Interviewer: The target is ferrous iron transport protein A from Actinomycetes: MIPGPAPVPDAASAREREAVERILGRPLSQSWPAGALAPGSRVVVLRDPAWDGPWKIEFQGTIDAMGAPEPVQHPHAHPGELTYWVTFDAPQRDSDGCGPYRKAQIWGRYLRSEPDPEVGA

The starting binder is a nanobody: QWQLVESGGGLVQAGGSLRLSCTASGFAVSDNNIGWYRQTAGNEREWVAFIFKSGGLEYADSVKGRFTISRDNAKNTVYLQMNSLKPEDTAVYYCATARTFGGFILLYWGQGTPVTVSS

Computed backbone of the complex, before any changes:
């Protein structure tokens, strides 16, 4: 099965991507992997109970079309594991007290899709 | 602990000048790409100027020839010199960088410094 066309970001998302590429010093992917969470998907950012990651709480966010998911470059990542750009519902601080952050790349294993609250009530 | 603090904003008449400062703590400005962004009322944040680790510079077309970004590594500070200011330059100005924490990439923004350019 051939994946559908990659989401086309609007002008605001394209401007944000250009800015973030300059901050990072590299291009962001625009190739959306088949089977990955779609832009606009509602997610919960999870805390790993066995690994003291940057977040001390769970919080909600949305998968951002600014950049497509990319392979995680980290020794703890599983093969083929993806990291996603997520826009947070509310500003968050990390476990060192730095922040606030409103957007970050989050590994797919720390994202849980959130069902529509009206359907699940 | 990483921190960026913007300062130098204020009220200025059109045609005037301001110098914004972005002072970093917890990391060296020379080891990071640092950018200035601005947000006007009702509009999204737009980039203004960047200084790269290499020392390379970039400017948005709307500010070329009027704004100059620079870096003082001894003071761990990035500056934005704004000349020939126009009312459309009125915005809150932010400096920004990225932080890597536990394999996550976190976009860090300062608190912002407001600039008002009166006609």
């Amino acid at each position: 099965m051939i994946p559908g066309p990659a989401p086309v970001p609007d002008a605001a998302s394209a401007r944000e991507r250009e800015a973030v590429e300059r901050i990072l010093g590299r291009p962001l992917s625009q190739s959306w992997p088949a089977g990955a969470l779609a832009p606009g998907s509602r997610v919960v950012v999870l805390r790993d109970p066995a690994w003291d990651g940057p977040w001390k709480i769970e919080f909600q966010g949305t998968i951002d079309a600014m950049g497509a998911p990319e392979p995680v470059q980290h020794p703890h990542a599983h093969p083929g594991e993806l990291t996603y750009w997520v826009t947070f519902d509310a500003p968050q601080r990390d476990s060192d007290g730095c922040g606030p952050y409103r957007k970050a790349q989050i590994w797919g294993r720390y994202l849980r899709s959130e069902p529509d609250p009206e359907v699940g009530a | 602990q990483w921190q960026l603090v913007e300062s130098g904003g204020g009220l200025v008449q059109a045609g005037g000048s301001l110098r914004l400062s972005c002072t970093a703590s917890g990391f060296a400005v020379s080891d990071n790409n640092i950018g200035w962004y601005r947000q006007t009322a009702g509009n999204e944040r737009e980039w203004v100027a960047f200084i790269f680790k290499s020392g390379g510079l970039e400017y948005a077309d709307s500010v070329k020839g009027r704004f100059t970004i620079s870096r003082d590594n001894a003071k761990n500070t990035v500056y934005l010199q704004m000349n020939s200011l126009k009312p459309e330059d009125t915005a809150v100005y932010y400096c920004a960088t990225a932080r890597t924490f536990g394999g996550f990439i976190l976009l860090y923004w300062g608190q912002g410094t407001p600039v008002t350019v009166s006609s």

Where do they meet?

Designer: The nanobody's framework, CDR1 and CDR2 face a target helix bearing Ala19, Arg22 and Ile23. CDR3 follows the target strand from Lys103 to Trp107, reaching loops with aromatic residues and the acidic Asp94 and Asp96. Numbering is sequential along each chain, with no antibody scheme. All structures and binding effects here are computed rather than measured, and may be mistaken.

Interviewer: Each step mutates the template, our best design so far. Does N33W/G102V gain or lose affinity?

Designer: It loses predicted affinity. The binder's Asn33, in CDR1, hydrogen-bonds to the backbone of target Arg22 and Ile23, while Gly102 in CDR3 grazes target Trp51, His74 and Trp107. Added bulk might crowd either spot, but the variant cannot be placed reliably.

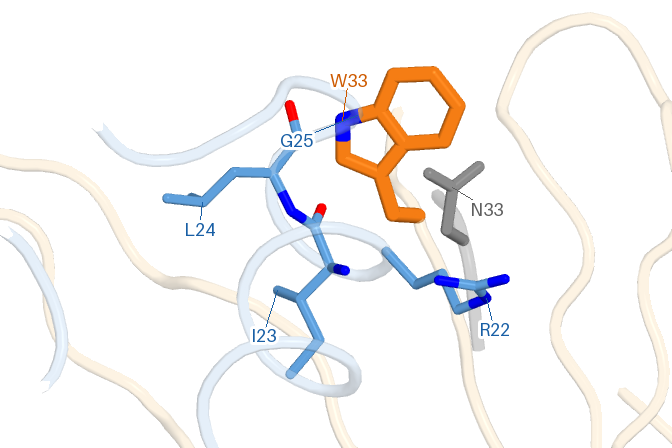
N33W beside target Arg22 and Ile23, with the old side chain gray, the new one orange and target residues blue. Each close-up shows one of several predicted models, with close polar atoms joined by dashes; the description keeps to bonds found in a majority of the models.

Interviewer: How does F52L/T97V affect recognition?

Designer: Recognition is predicted to suffer. In CDR2, Phe52 rests against target Arg22, which leucine hardly reaches. Binder position 97 only brushes target Ile23 either way, and binder Arg99 gains a hydrogen bond to target Tyr101. Aromatic faces suit arginine's flat, charged group, so losing the ring is a plausible cost.

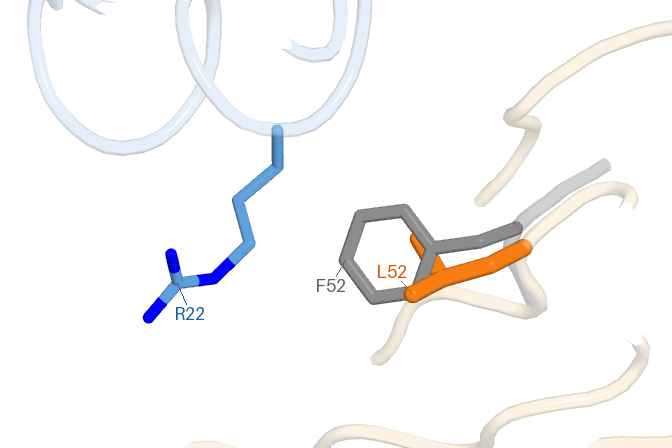
F52L next to target Arg22.

Interviewer: Estimate whether F52H/L106D improves, impairs or maintains binding.

Designer: It likely impairs binding severely, and no dependable complex emerges. Besides changing the ring beside target Arg22, it replaces CDR3's Leu106, which nestles against target Trp55 and Tyr101. Burying a carboxylate among those aromatics is probably expensive.

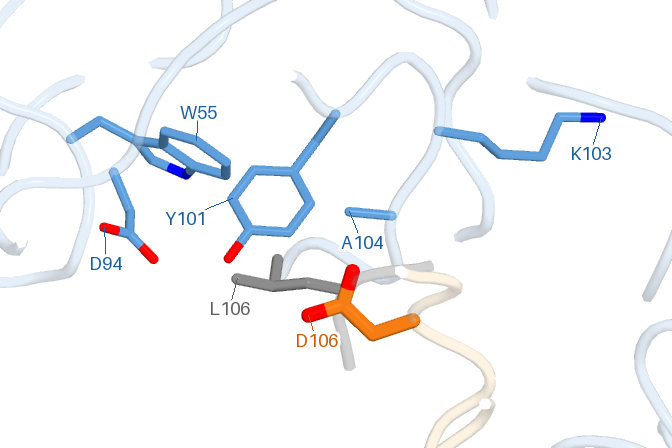
L106D, laid onto the earlier design's pose, near target Trp55 and Tyr101.

Interviewer: Is A96V/F104V an upgrade over the template?

Designer: Yes, a predicted upgrade, and both CDR3 mutations enter the template. Val96 sits against target Ile23, which alanine only skimmed. Val104 keeps phenylalanine's contacts with target Trp51, Pro54 and Ile106, trading Tyr110 for Trp55. The backbone of binder Gly102 gains a hydrogen bond to target Trp51, while binder Leu107 loses its backbone bond to target Lys103. Either valine could be improving the hydrophobic fit.

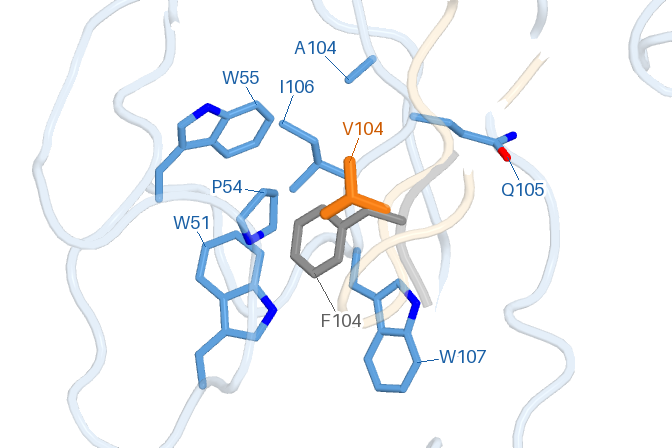
F104V among target Trp51, Pro54, Trp55 and Ile106.

Interviewer: Tell me whether F52E/R99Y gains or loses affinity.

Designer: It loses a great deal of predicted affinity. The binder gives up its ring against target Arg22 and the salt bridges from CDR3's Arg99 to target Asp94 and Asp96. Glutamate could in principle pair with arginine, but the modelled arrangement is too uncertain to show that or to assign blame.

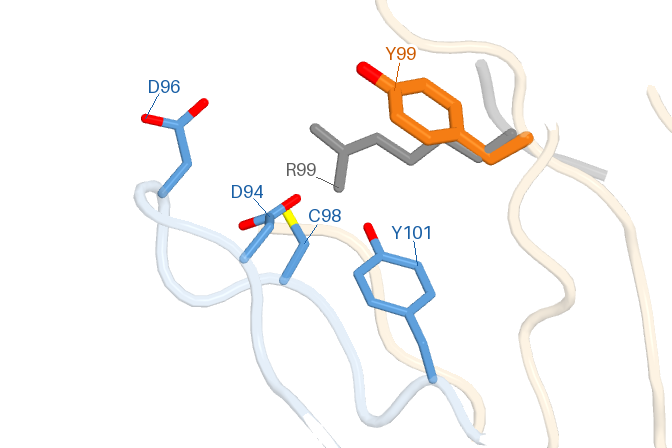
R99Y near target Asp94, Asp96 and Tyr101.

Interviewer: Help me understand what G103R/V104H does to recognition.

Designer: Predicted recognition improves, and this becomes the template. In CDR3, Arg103 keeps glycine's backbone hydrogen bond to target Trp107, lies against Trp107 and Tyr110, and hydrogen-bonds to the latter, despite the like charge of target Arg109 nearby. Compared with valine, binder His104 exchanges target Trp51 for Tyr110 and adds a hydrogen bond to Trp55. The binder's Leu107 backbone bond returns and its Gly102 bond goes. This aromatic patch seems to welcome side chains that both cover it and hydrogen-bond.

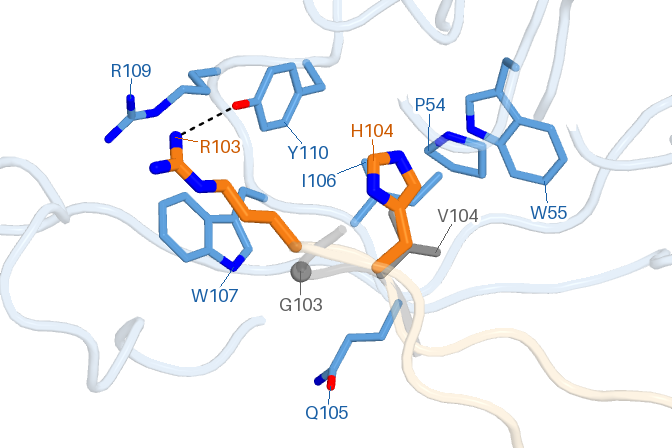
G103R and V104H with target Trp55, Trp107, Arg109 and Tyr110.

Interviewer: Would A28T/F101L improve, impair or maintain binding?

Designer: It likely maintains binding, so the template stays. Position 28 in CDR1 has no lasting target contact either way. In CDR3, Leu101 keeps target Pro54 and Asp94 but loses phenylalanine's reach to Trp51, Gly53 and Asp96. Binder Arg99 swaps its salt bridge with target Asp96 for a hydrogen bond to target Tyr101, and binder His104 picks up target Trp51, so gains may offset losses.

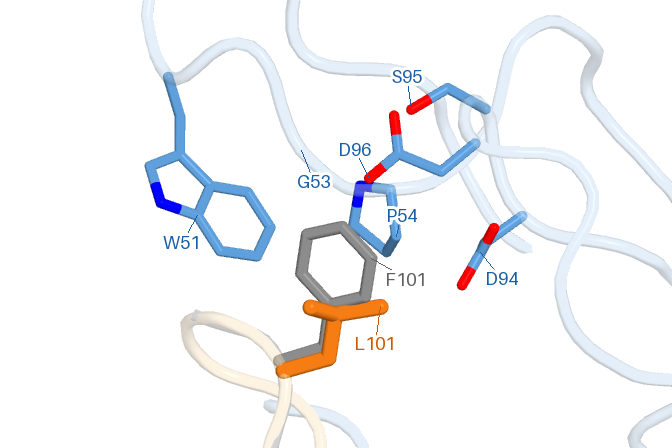
F101L near target Trp51, Pro54, Asp94 and Asp96.

Interviewer: Is N33V/F52Q an upgrade?

Designer: No, it's a large predicted downgrade. Binder Val33 still meets target Ile23, but its side chain cannot make asparagine's hydrogen bonds to the helix backbone. Binder Gln52 scarcely reaches target Arg22, where phenylalanine lay. Two neighbouring holds on the helix appear to loosen together.

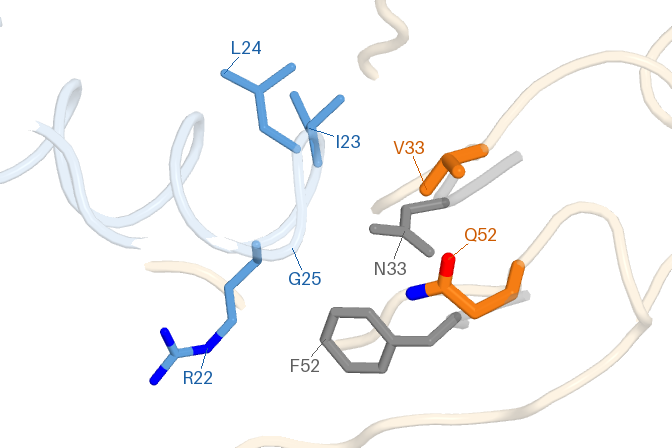
N33V and F52Q beside target Arg22 and Ile23.

Interviewer: Does R99F/R103Y gain or lose affinity?

Designer: It gains predicted affinity, and both mutations join the template. Binder Tyr103 retains contact with target Trp107 and Tyr110, adds Trp51 and His74, and hydrogen-bonds to His76. It also removes a positive charge near target Arg109. Binder Phe99 gives up the aspartate salt bridges and merely brushes target Tyr101, which gains a hydrogen bond with binder Trp2. Tyrosine's fit may outweigh the lost bridges, though neither mutation is tested alone.

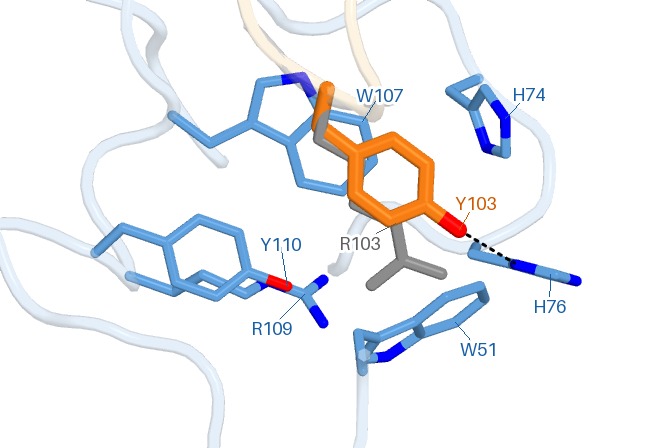
R103Y among target Trp51, His74, His76, Trp107 and Tyr110.

Interviewer: What happens to recognition with F52Q/T97W?

Designer: It suffers badly in the prediction. Binder Gln52 loses phenylalanine's steady contact with target Arg22, and CDR3's Trp97, for all its size, only skims target Ile23, as threonine did. Hydrogen bonds from binder Trp2 and His104 also vanish. The missing ring, the added bulk or both could be responsible.

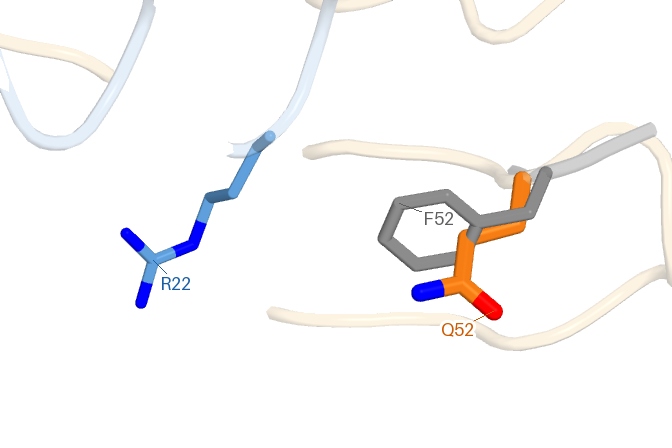
F52Q next to target Arg22.

Interviewer: Estimate the effect of F50Y/L106P on binding.

Designer: It likely impairs binding greatly. In CDR2, Phe50 covers target Ala19, Arg22 and Ile23, where an extra hydroxyl may not fit. Proline removes the leucine lying against target Trp55 and Tyr101 and could distort CDR3's pairing with the target strand. Without a trustworthy structure, both ideas remain guesses.

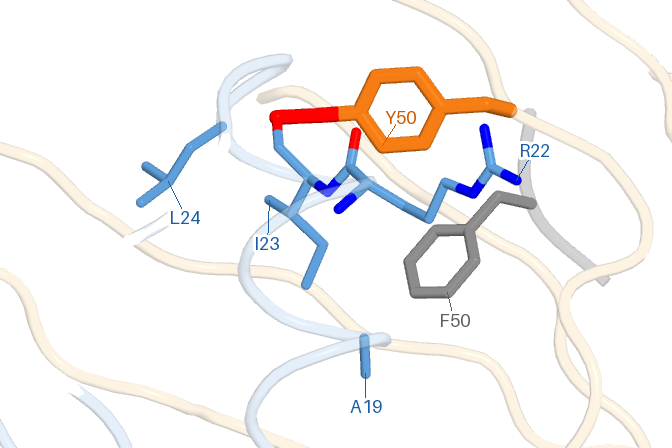
F50Y beside target Ala19, Arg22 and Ile23.

Interviewer: Is Y103G/H104A an upgrade over the template?

Designer: No, it's a predicted downgrade. Binder Gly103 has only glancing contact with target His74 and Trp107, and binder Ala104 with target Gln105. The rings' broad coverage is gone, along with both positions' hydrogen bonds. Binder Ile105 picks up target Leu24 and Trp85, apparently too little to compensate.

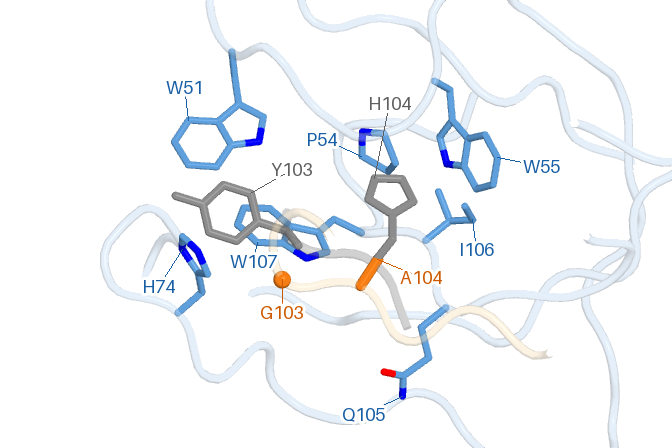
Y103G and H104A near target Trp51, Trp55, His74 and Trp107.

Interviewer: Tell me whether N33E/Y103N gains or loses affinity.

Designer: Predicted affinity drops sharply, with no clear placement on the target. Glutamate at binder position 33 cannot donate hydrogen bonds to the helix backbone as asparagine can. Asparagine at 103 is probably too small to span target Trp51, His74 and Trp107 as tyrosine does.

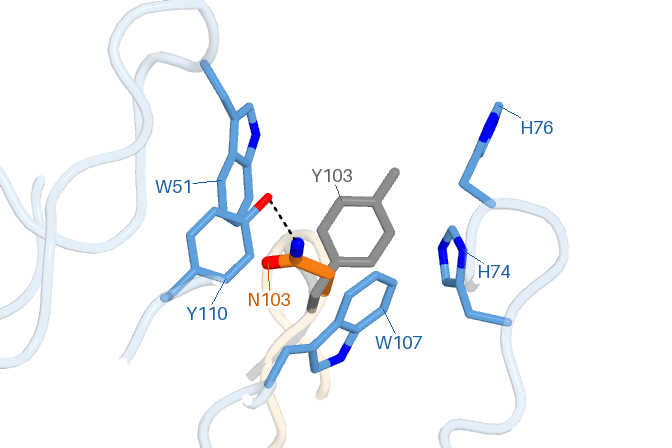
Y103N among target Trp51, His74, His76 and Trp107.

Interviewer: How does V96A/F101L change recognition?

Designer: Recognition is expected to suffer. Binder Ala96 nearly loses valine's contact with target Ile23, while binder Leu101 keeps target Pro54 and Asp94 but drops Asp96. F101L looked harmless alongside A28T, which points toward the lost valine, although that was on a different template.

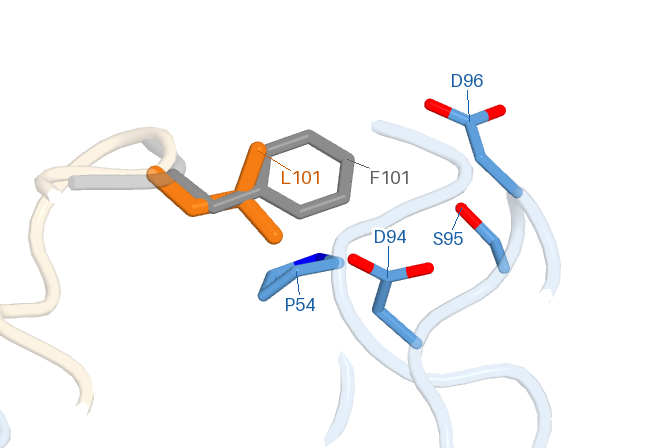
F101L beside target Pro54, Asp94 and Asp96.

Interviewer: Would Y103H/L107E improve, impair or maintain binding?

Designer: It likely impairs binding heavily. CDR3's Leu107 tucks against target Val20, Trp85 and Lys103, a largely hydrophobic setting that probably disfavors glutamate despite the lysine. Histidine at binder position 103 also has less reach than tyrosine. The new contacts are too uncertain to read.

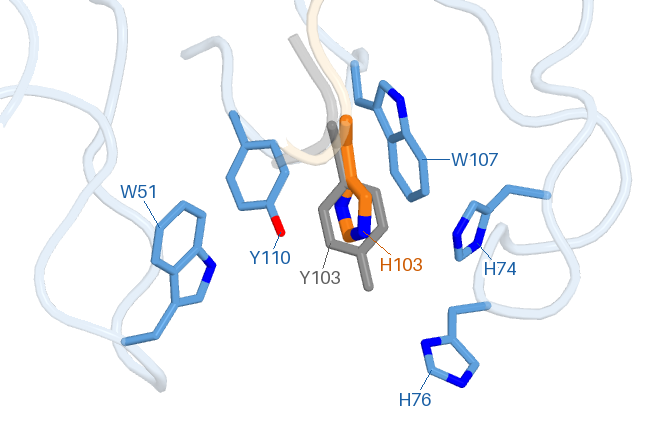
Y103H near target His74, His76, Trp107 and Tyr110.

Interviewer: Is F101Y/L106A an upgrade?

Designer: No, it's a steep predicted downgrade. The binder's new tyrosine keeps target Asp94 but loses Pro54 and Asp96. Binder Ala106 keeps target Tyr101 but loses Trp55. Farther away, binder Asn33 and Phe52 both let go of target Arg22 while new contacts appear elsewhere, suggesting that the nanobody shifts.

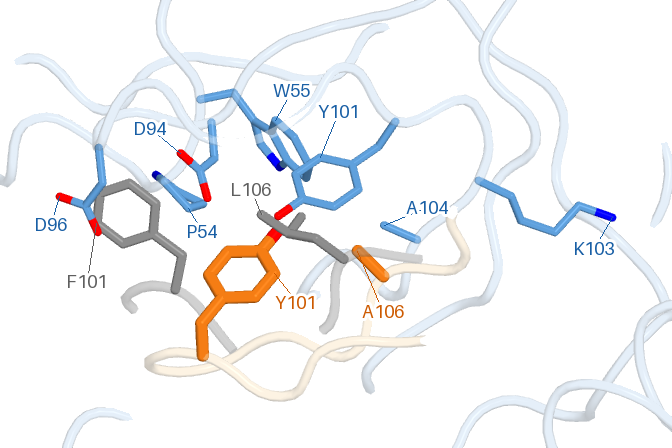
F101Y and L106A with target Pro54, Trp55, Asp94 and Tyr101.

Interviewer: Which design comes out best overall?

Designer: The one carrying A96V/R99F/G103Y/F104H, predicted to bind far better than the start, with a confidently modelled interface: QWQLVESGGGLVQAGGSLRLSCTASGFAVSDNNIGWYRQTAGNEREWVAFIFKSGGLEYADSVKGRFTISRDNAKNTVYLQMNSLKPEDTAVYYCVTAFTFGYHILLYWGQGTPVTVSS

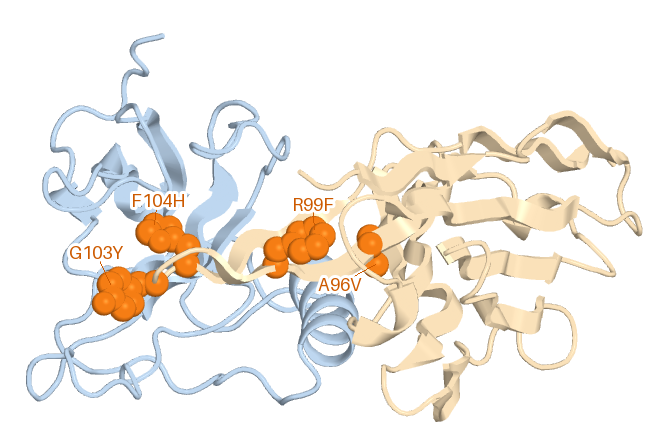
The final complex, with the target pale blue, the binder pale orange and side chains that differ from the start as orange spheres.

Interviewer: What does this target want from a binder?

Designer: At the target helix, the predictions favor a hydrogen-bond donor, binder Asn33, at the backbone, and a modest hydrophobe, binder Val96, against Ile23. Around target Arg22, they favor the binder's aromatic Trp47, Phe50 and Phe52, with Glu58 supplying a salt bridge.

Along the target strand, they favor backbone pairing through binder Ile105 and Leu107, with leucine side chains at 106 and 107. The target's aromatic patch suits rings that also hydrogen-bond, as binder Tyr103 and His104 do. Salt bridges from binder position 99 appear dispensable, at least alongside Tyr103.

They disfavor replacing the binder's Asn33 or Phe52, stripping the side chains from 103 and 104, shortening 106, or putting acids at 106 or 107. Because every step pairs two mutations, each single-position preference remains an inference.